A nanobody against a Micromonospora NUDIX protein

A tryptophan, set in a loop just after a pair of prolines, was the landmark of this site on a NUDIX domain-containing protein from an unclassified Micromonospora. The binder was a nanobody of 121 residues. Every structure and verdict here came from prediction, and none from measurement at the bench.

Target sequence: MTRVRAAAGVLLRDQTGRVLLVHPVYKDVWEVPGATVEPDESPADACTREIREELGLSIPAGALLCVDWVPASPPWDGGLMFVFDGGVLTADQIAAMRLCPDELDGFQFVEPGRLDEVLIPDWLGGSP

Starting nanobody: QVQLVESGGGLVQAGGSLRLSCAASGYTSRIYSMGWFRQAPGKEREGVAAMYTDDGYTLYADSVKGRFTISRDKGKNTVYLQMDSLKPEDTATYYCAAQLPGGLSLLPSHWGQGTQVTVSS

Residues were numbered consecutively along each chain, with no antibody numbering scheme. In the starting model, the binder's Ser33, Phe37, Ala50, Tyr52 and Pro108 gathered around that tryptophan, the target's Trp76. CDR2 faced the target's Arg3 and Arg5, while CDR3 laid Leu104 and Leu106 against its strands. Each design was made from the best so far, the incumbent, and compared with it.

1. The first design combined Y52F and Y57R in CDR2. Tyr52 had rested against the target's Arg5 and Trp76 and hydrogen-bonded to the backbone of its Asp77; Tyr57 had lain against its Arg3. In the model, the pair appeared to leave the nanobody no better or worse at binding. Phe52 kept the packing without the hydrogen bond, and Arg57 formed a salt bridge with Asp77 but sat near the like-charged Arg5. Gains and losses may have cancelled, and the starting sequence remained the incumbent.

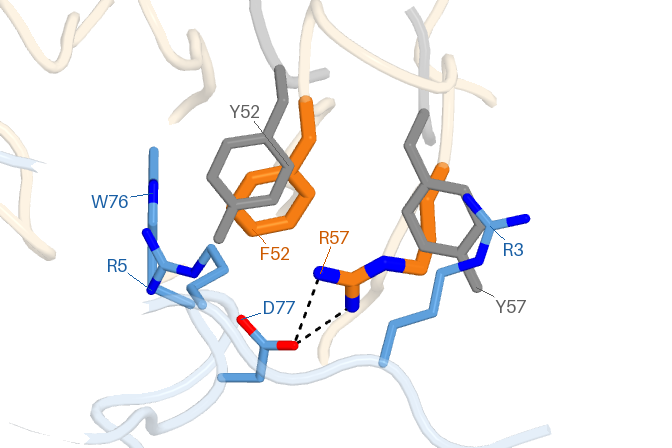
Y52F and Y57R beside the target's Arg3, Arg5, Trp76 and Asp77, with old side chains in gray, new ones in orange and target residues in blue. Only one of the repeated predictions is pictured each time, with dashes for its possible hydrogen bonds; the discussion ignores those that don't recur across predictions.

2. Y57R was next paired with G102S in CDR3. Tyr57 had contacted the target's Arg3, while Gly102 had only grazed its Lys27, Glu31, Glu54 and Glu103. For predicted binding, the combination was neutral. Arg57 again paired with the target's Asp77, and Ser102 hydrogen-bonded to its Tyr26 and Glu103, but the binder's Leu100 slipped off Tyr26. The new polar contacts perhaps only repaid the lost packing. Neither substitution was kept.

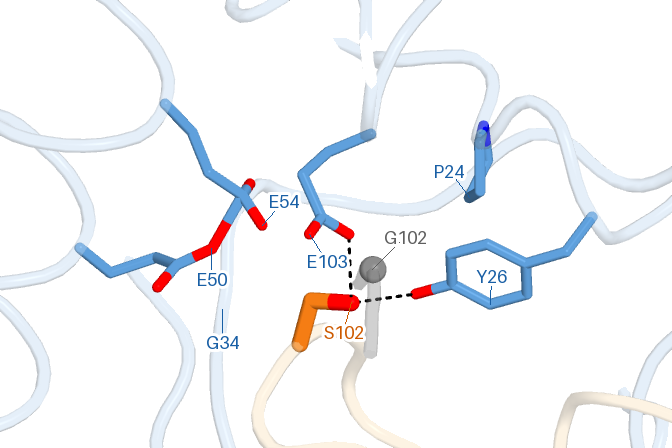
G102S near the target's Tyr26, Glu54 and Glu103.

3. L100R replaced the CDR3 leucine that had leaned on the target's Tyr26. Relative to the incumbent, it seemed to leave predicted complex formation unaffected. Arg100 made a salt bridge with the target's Glu103, and the binder's Ser109 came against Tyr26. This looked like an even trade of a nonpolar contact for an ionic one, and the incumbent stood.

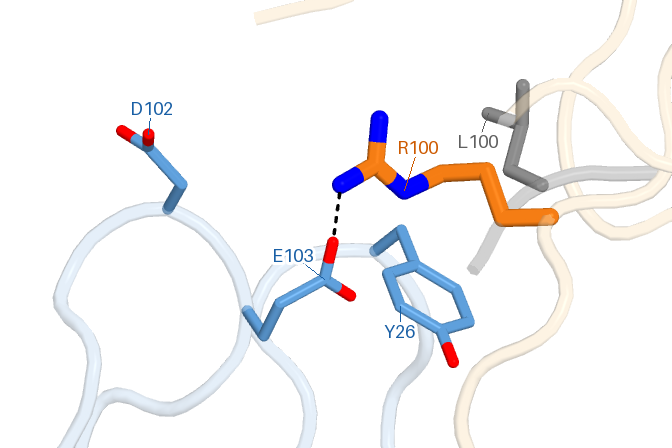
L100R with the target's Tyr26, Asp102 and Glu103.

4. G35L in CDR1 and G103Q in CDR3 gave side chains to two glycines. Gly35 had lain at the fringe of the target's Trp76, and Gly103 had brushed its Lys27, Glu31, Gly34 and Ala35. In the model, the pair appeared to leave the nanobody far worse at binding. No reliable binding arrangement emerged, so there were no new contacts to interpret. Crowding at either glycine was plausible, but the blame could not be divided, and both substitutions were dropped.

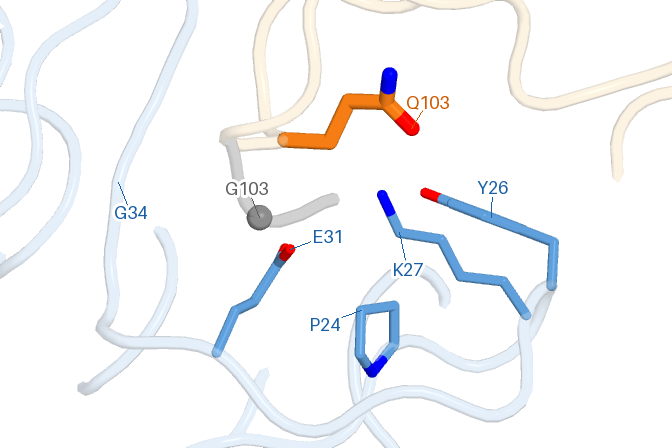
G103Q and the target's Tyr26, Lys27, Glu31 and Gly34.

5. Q99E exchanged an amide for a carboxylate at the base of CDR3, where Gln99 had made only glancing contact with the target's Thr36 and Trp76. For predicted binding, the substitution was beneficial. Glu99 formed a salt bridge with the target's Arg5 and a hydrogen bond to Thr36, while the binder's Asp54 gave up its own bridge to Arg5. Elsewhere, the binder's Val2 gained a backbone hydrogen bond to the target's Tyr26. Position 99 probably offered the arginine a better-placed countercharge with almost no change in bulk. This design became the incumbent.

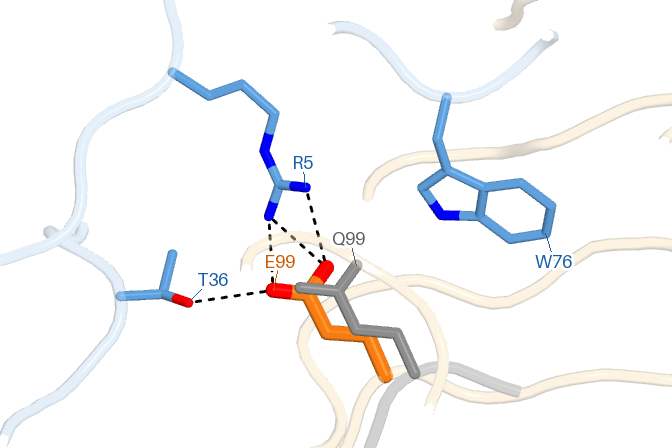
Q99E among the target's Arg5, Thr36 and Trp76.

6. L106F put an aromatic ring into CDR3. Leu106 had nestled against the target's Arg5, Ala6, Ala7, Thr36, Val70 and Gly79, with a backbone hydrogen bond to Arg5. Against the incumbent, the substitution was predicted to disfavor complex formation. Phe106 kept most of these neighbors but exchanged Thr36 for Gly78, and hydrogen bonds from the binder's Val2, Glu99 and Gly102 disappeared. The larger, flatter side chain may have nudged the loop out of position. Leucine was retained.

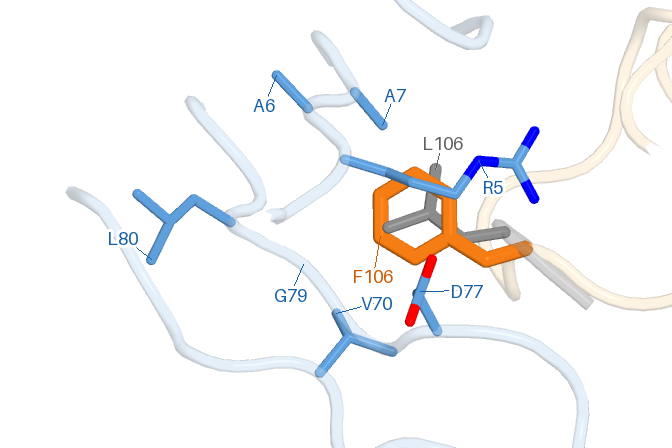
L106F against the target's Arg5, Ala6, Ala7, Val70 and Gly79.

7. R30S shortened a CDR1 residue that had lain along the target's Glu38 and formed a salt bridge with it. In the model, it appeared to leave the nanobody worse at binding. Ser30 found no lasting partner, presumably because it had neither the reach nor the charge to engage the glutamate. The incumbent kept its arginine.

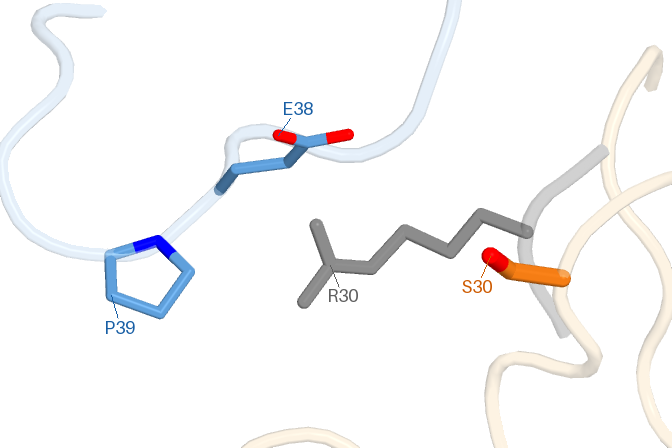
R30S beside the target's Glu38 and Pro39.

8. G103N altered the CDR3 glycine that had skimmed the target's Pro24, Lys27, Glu31, Gly34, Ala35 and Glu54. For predicted binding, it was detrimental. Asn103 hydrogen-bonded to the target's Tyr26 and Glu31 and to the backbone of Val32 and Gly34, yet the binder's Tyr52 and Leu59 lost contacts with the target's Asp77. Accommodating a side chain here may have disturbed the wider fit, a reading also compatible with design 4. Glycine stayed.

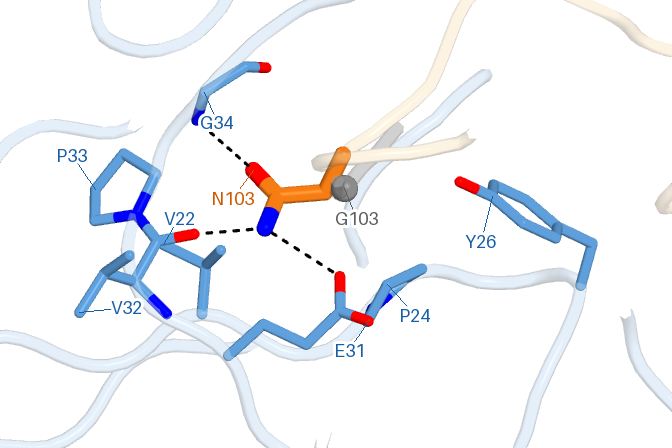
G103N surrounded by the target's Tyr26, Glu31, Val32, Pro33 and Gly34.

9. T28S and Y32N were made together in CDR1. Thr28 had touched and hydrogen-bonded to the target's Asp102, and Tyr32 had rested on its Thr36. Compared with the incumbent, the pair seemed to disfavor formation of the modelled complex. Ser28 held no stable contact, Asn32 scarcely reached Thr36, and the binder's Arg30 lost the target's Glu38. The smaller side chains probably loosened CDR1, which new backbone hydrogen bonds from CDR3 did not offset. Their separate effects were unknown, and neither was adopted.

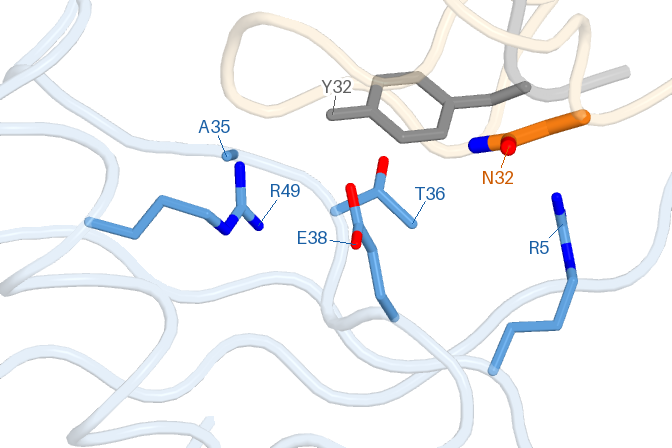
Y32N near the target's Thr36, Glu38 and Arg49.

10. L104M changed the CDR3 leucine seated against the target's Val32, Gly34, Met81 and Trp123, with a backbone hydrogen bond to Glu31. In the model, it appeared to leave the nanobody about equally able to bind. Met104 preserved those contacts and extended to the target's Ala7, Ala8 and Gly9, while the binder's Gly102 lost a hydrogen bond to the target's Glu54. The largely nonpolar pocket apparently accepted either side chain, with methionine's flexibility perhaps offsetting its extra reach. The incumbent was unchanged.

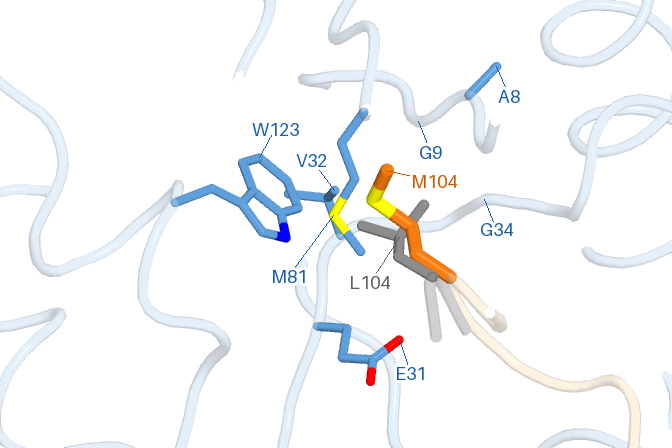
L104M with the target's Ala8, Gly9, Val32, Met81 and Trp123.

11. L59Q introduced an amide in CDR2, where Leu59 had covered the target's Pro75 and Asp77. For predicted binding, the substitution was detrimental. Gln59 still touched Pro75 and hydrogen-bonded to its backbone and to Asp77, but the binder's Tyr52 lost a hydrogen bond to that aspartate. An amide must shed water to form such bonds, so it may have gained less than leucine did by simply covering the proline. It was not carried forward.

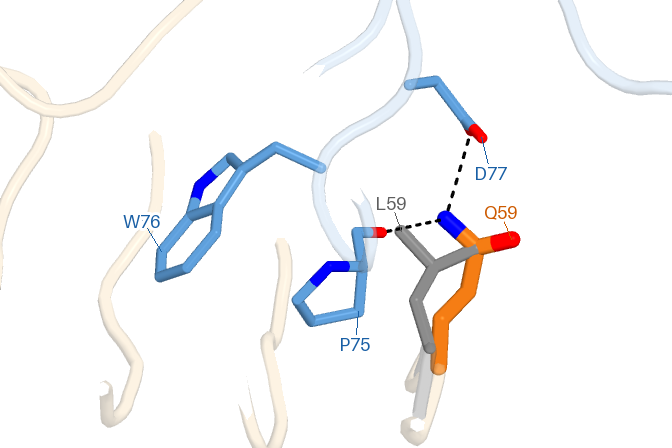
L59Q alongside the target's Pro75, Trp76 and Asp77.

12. G102L enlarged the CDR3 glycine whose backbone had hydrogen-bonded to the target's Lys27 and Glu54. Relative to the incumbent, it was predicted to disfavor complex formation. Leu102 abandoned those bonds and settled against the target's Tyr26, Glu103 and Leu104, while the binder's Leu100 and Pro101 lost their packing. Since serine had been tolerated in design 2, leucine's bulk or nonpolar character was the likelier cause. The substitution was discarded.

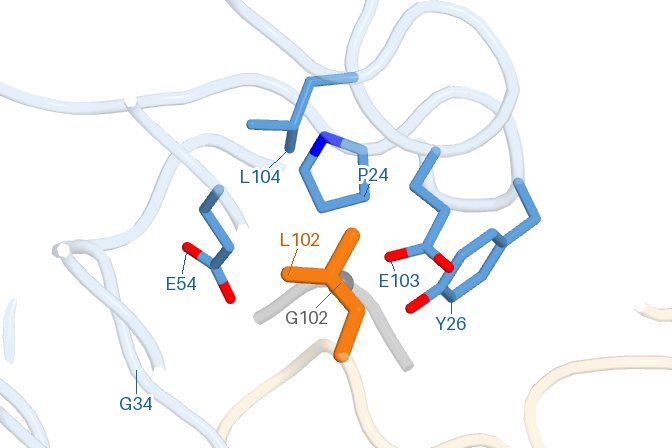
G102L beside the target's Tyr26, Glu54, Glu103 and Leu104.

13. Y32F removed the hydroxyl from the CDR1 ring that had rested on the target's Thr36. In the model, it appeared to leave the nanobody worse at binding. Phe32 packed on Thr36 as before; the binder's Tyr52 gained a hydrogen bond to the target's Arg5, and Val2 lost its bond to the target's Tyr26. These contacts did not readily explain the decline. Tyrosine remained.

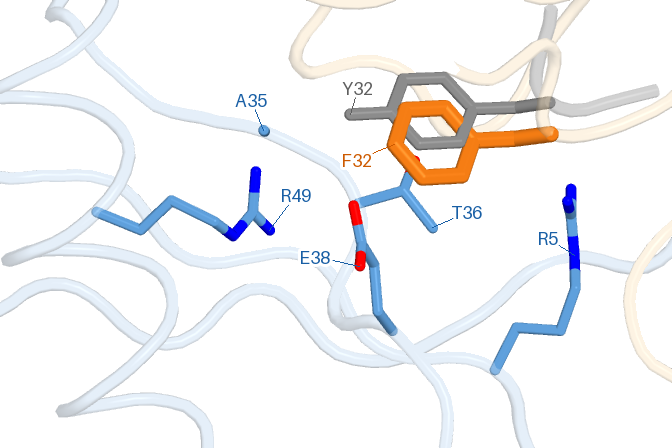
Y32F with the target's Thr36, Glu38 and Arg49.

14. D54G and D55V removed neighboring negative charges from CDR2. Asp54 had touched the target's Pro39, and Asp55 had formed a salt bridge with its Arg3. For predicted binding, the pair was beneficial. Val55 took over the packing on Pro39 as Gly54 drew away, and the binder's Tyr57 and Tyr32 gained hydrogen bonds to the target's Arg3 and Arg49, respectively. A nonpolar partner plausibly suited the proline, and less negative charge may have helped near the target's Glu38. Neither substitution could be credited alone, and both joined Q99E in the new incumbent.

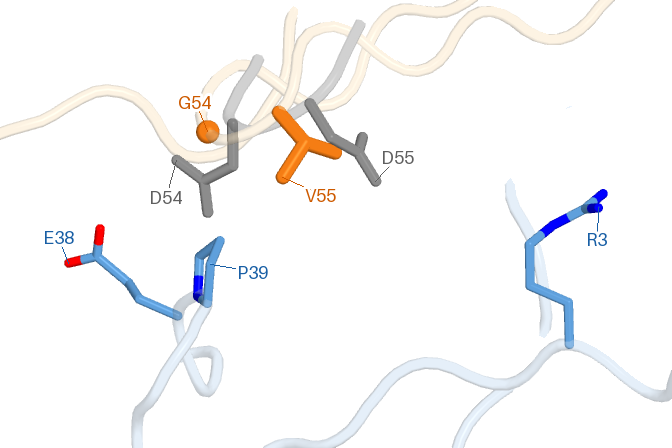
D54G and D55V near the target's Arg3, Glu38 and Pro39.

15. R30S was tried on this new background, where Arg30 had formed salt bridges with the target's Glu38 and Glu53 while lying against its like-charged Arg49. Set against the incumbent, the substitution seemed to disfavor formation of the modelled complex. Ser30 again had no consistent partner. Pairing with the glutamates had apparently outweighed any repulsion from Arg49, and Arg30 was kept.

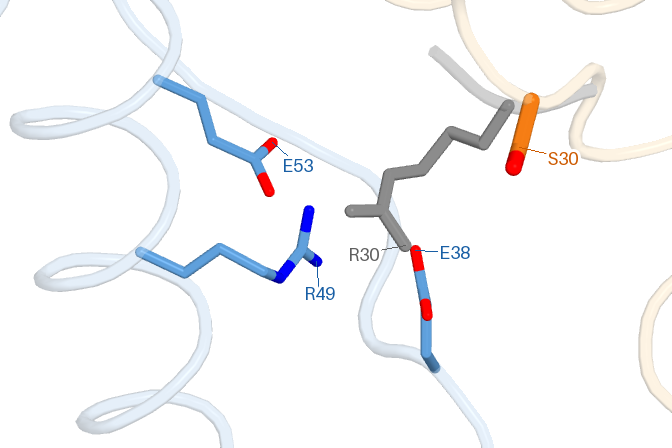
R30S and the target's Glu38, Arg49 and Glu53.

16. L100N placed a short polar side chain in CDR3, where Leu100 had leaned on the target's Tyr26. In the model, it appeared to leave the nanobody worse at binding. Asn100 still touched Tyr26, while the binder's Tyr32 switched its hydrogen bond from the target's Arg49 to Glu50. Asparagine probably made a poorer partner for the ring, without the compensating salt bridge that arginine had found in design 3. The incumbent stood.

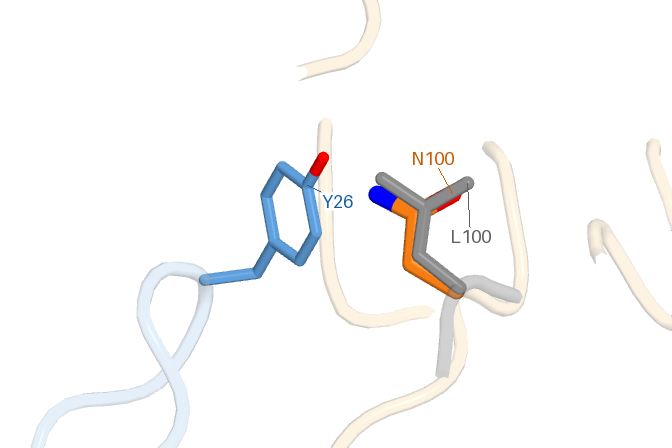
L100N against the target's Tyr26.

The best design overall was design 14, carrying D54G, D55V and Q99E. Its predicted binding was far better than that of the starting nanobody, and its interface was modelled with confidence.

Final nanobody: QVQLVESGGGLVQAGGSLRLSCAASGYTSRIYSMGWFRQAPGKEREGVAAMYTGVGYTLYADSVKGRFTISRDKGKNTVYLQMDSLKPEDTATYYCAAELPGGLSLLPSHWGQGTQVTVSS

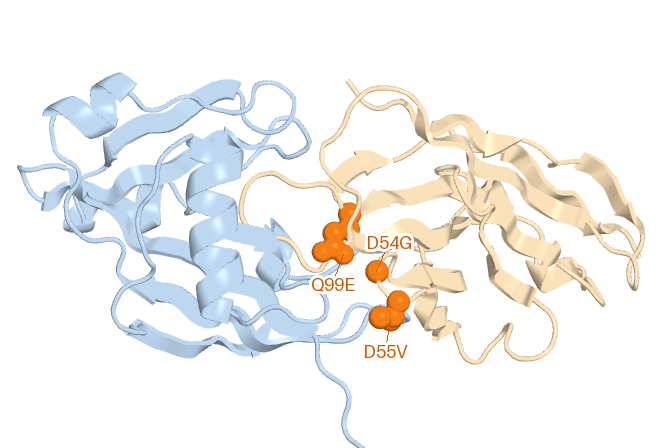
The whole final complex, with the target in pale blue, the binder in pale orange and the side chains that differ from the start as orange spheres.

The predictions favored well-placed charges: glutamate at binder position 99 for the target's Arg5 and Thr36, and arginine at 30 for its Glu38 and Glu53. They favored leucine or methionine at 104 in the pocket by the target's Met81 and Trp123, leucine at 106 against its strands, and leucine at 59 over its Pro75. Position 100 did well with leucine on the target's Tyr26, although arginine reaching its Glu103 was tolerated. Tyrosine was preferred at 32, and glycine with valine at 54 and 55, beside the target's Pro39. The binder's Ser33, Phe37, Ala50 and Pro108 still enclosed the target's Trp76, but their importance went untested.

The models argued against bulk at binder positions 102 and 106, against replacing Gly103, against shortening Arg30, and against amides at 59 and 100. New hydrogen bonds and salt bridges often brought no predicted gain when they displaced contacts already in place.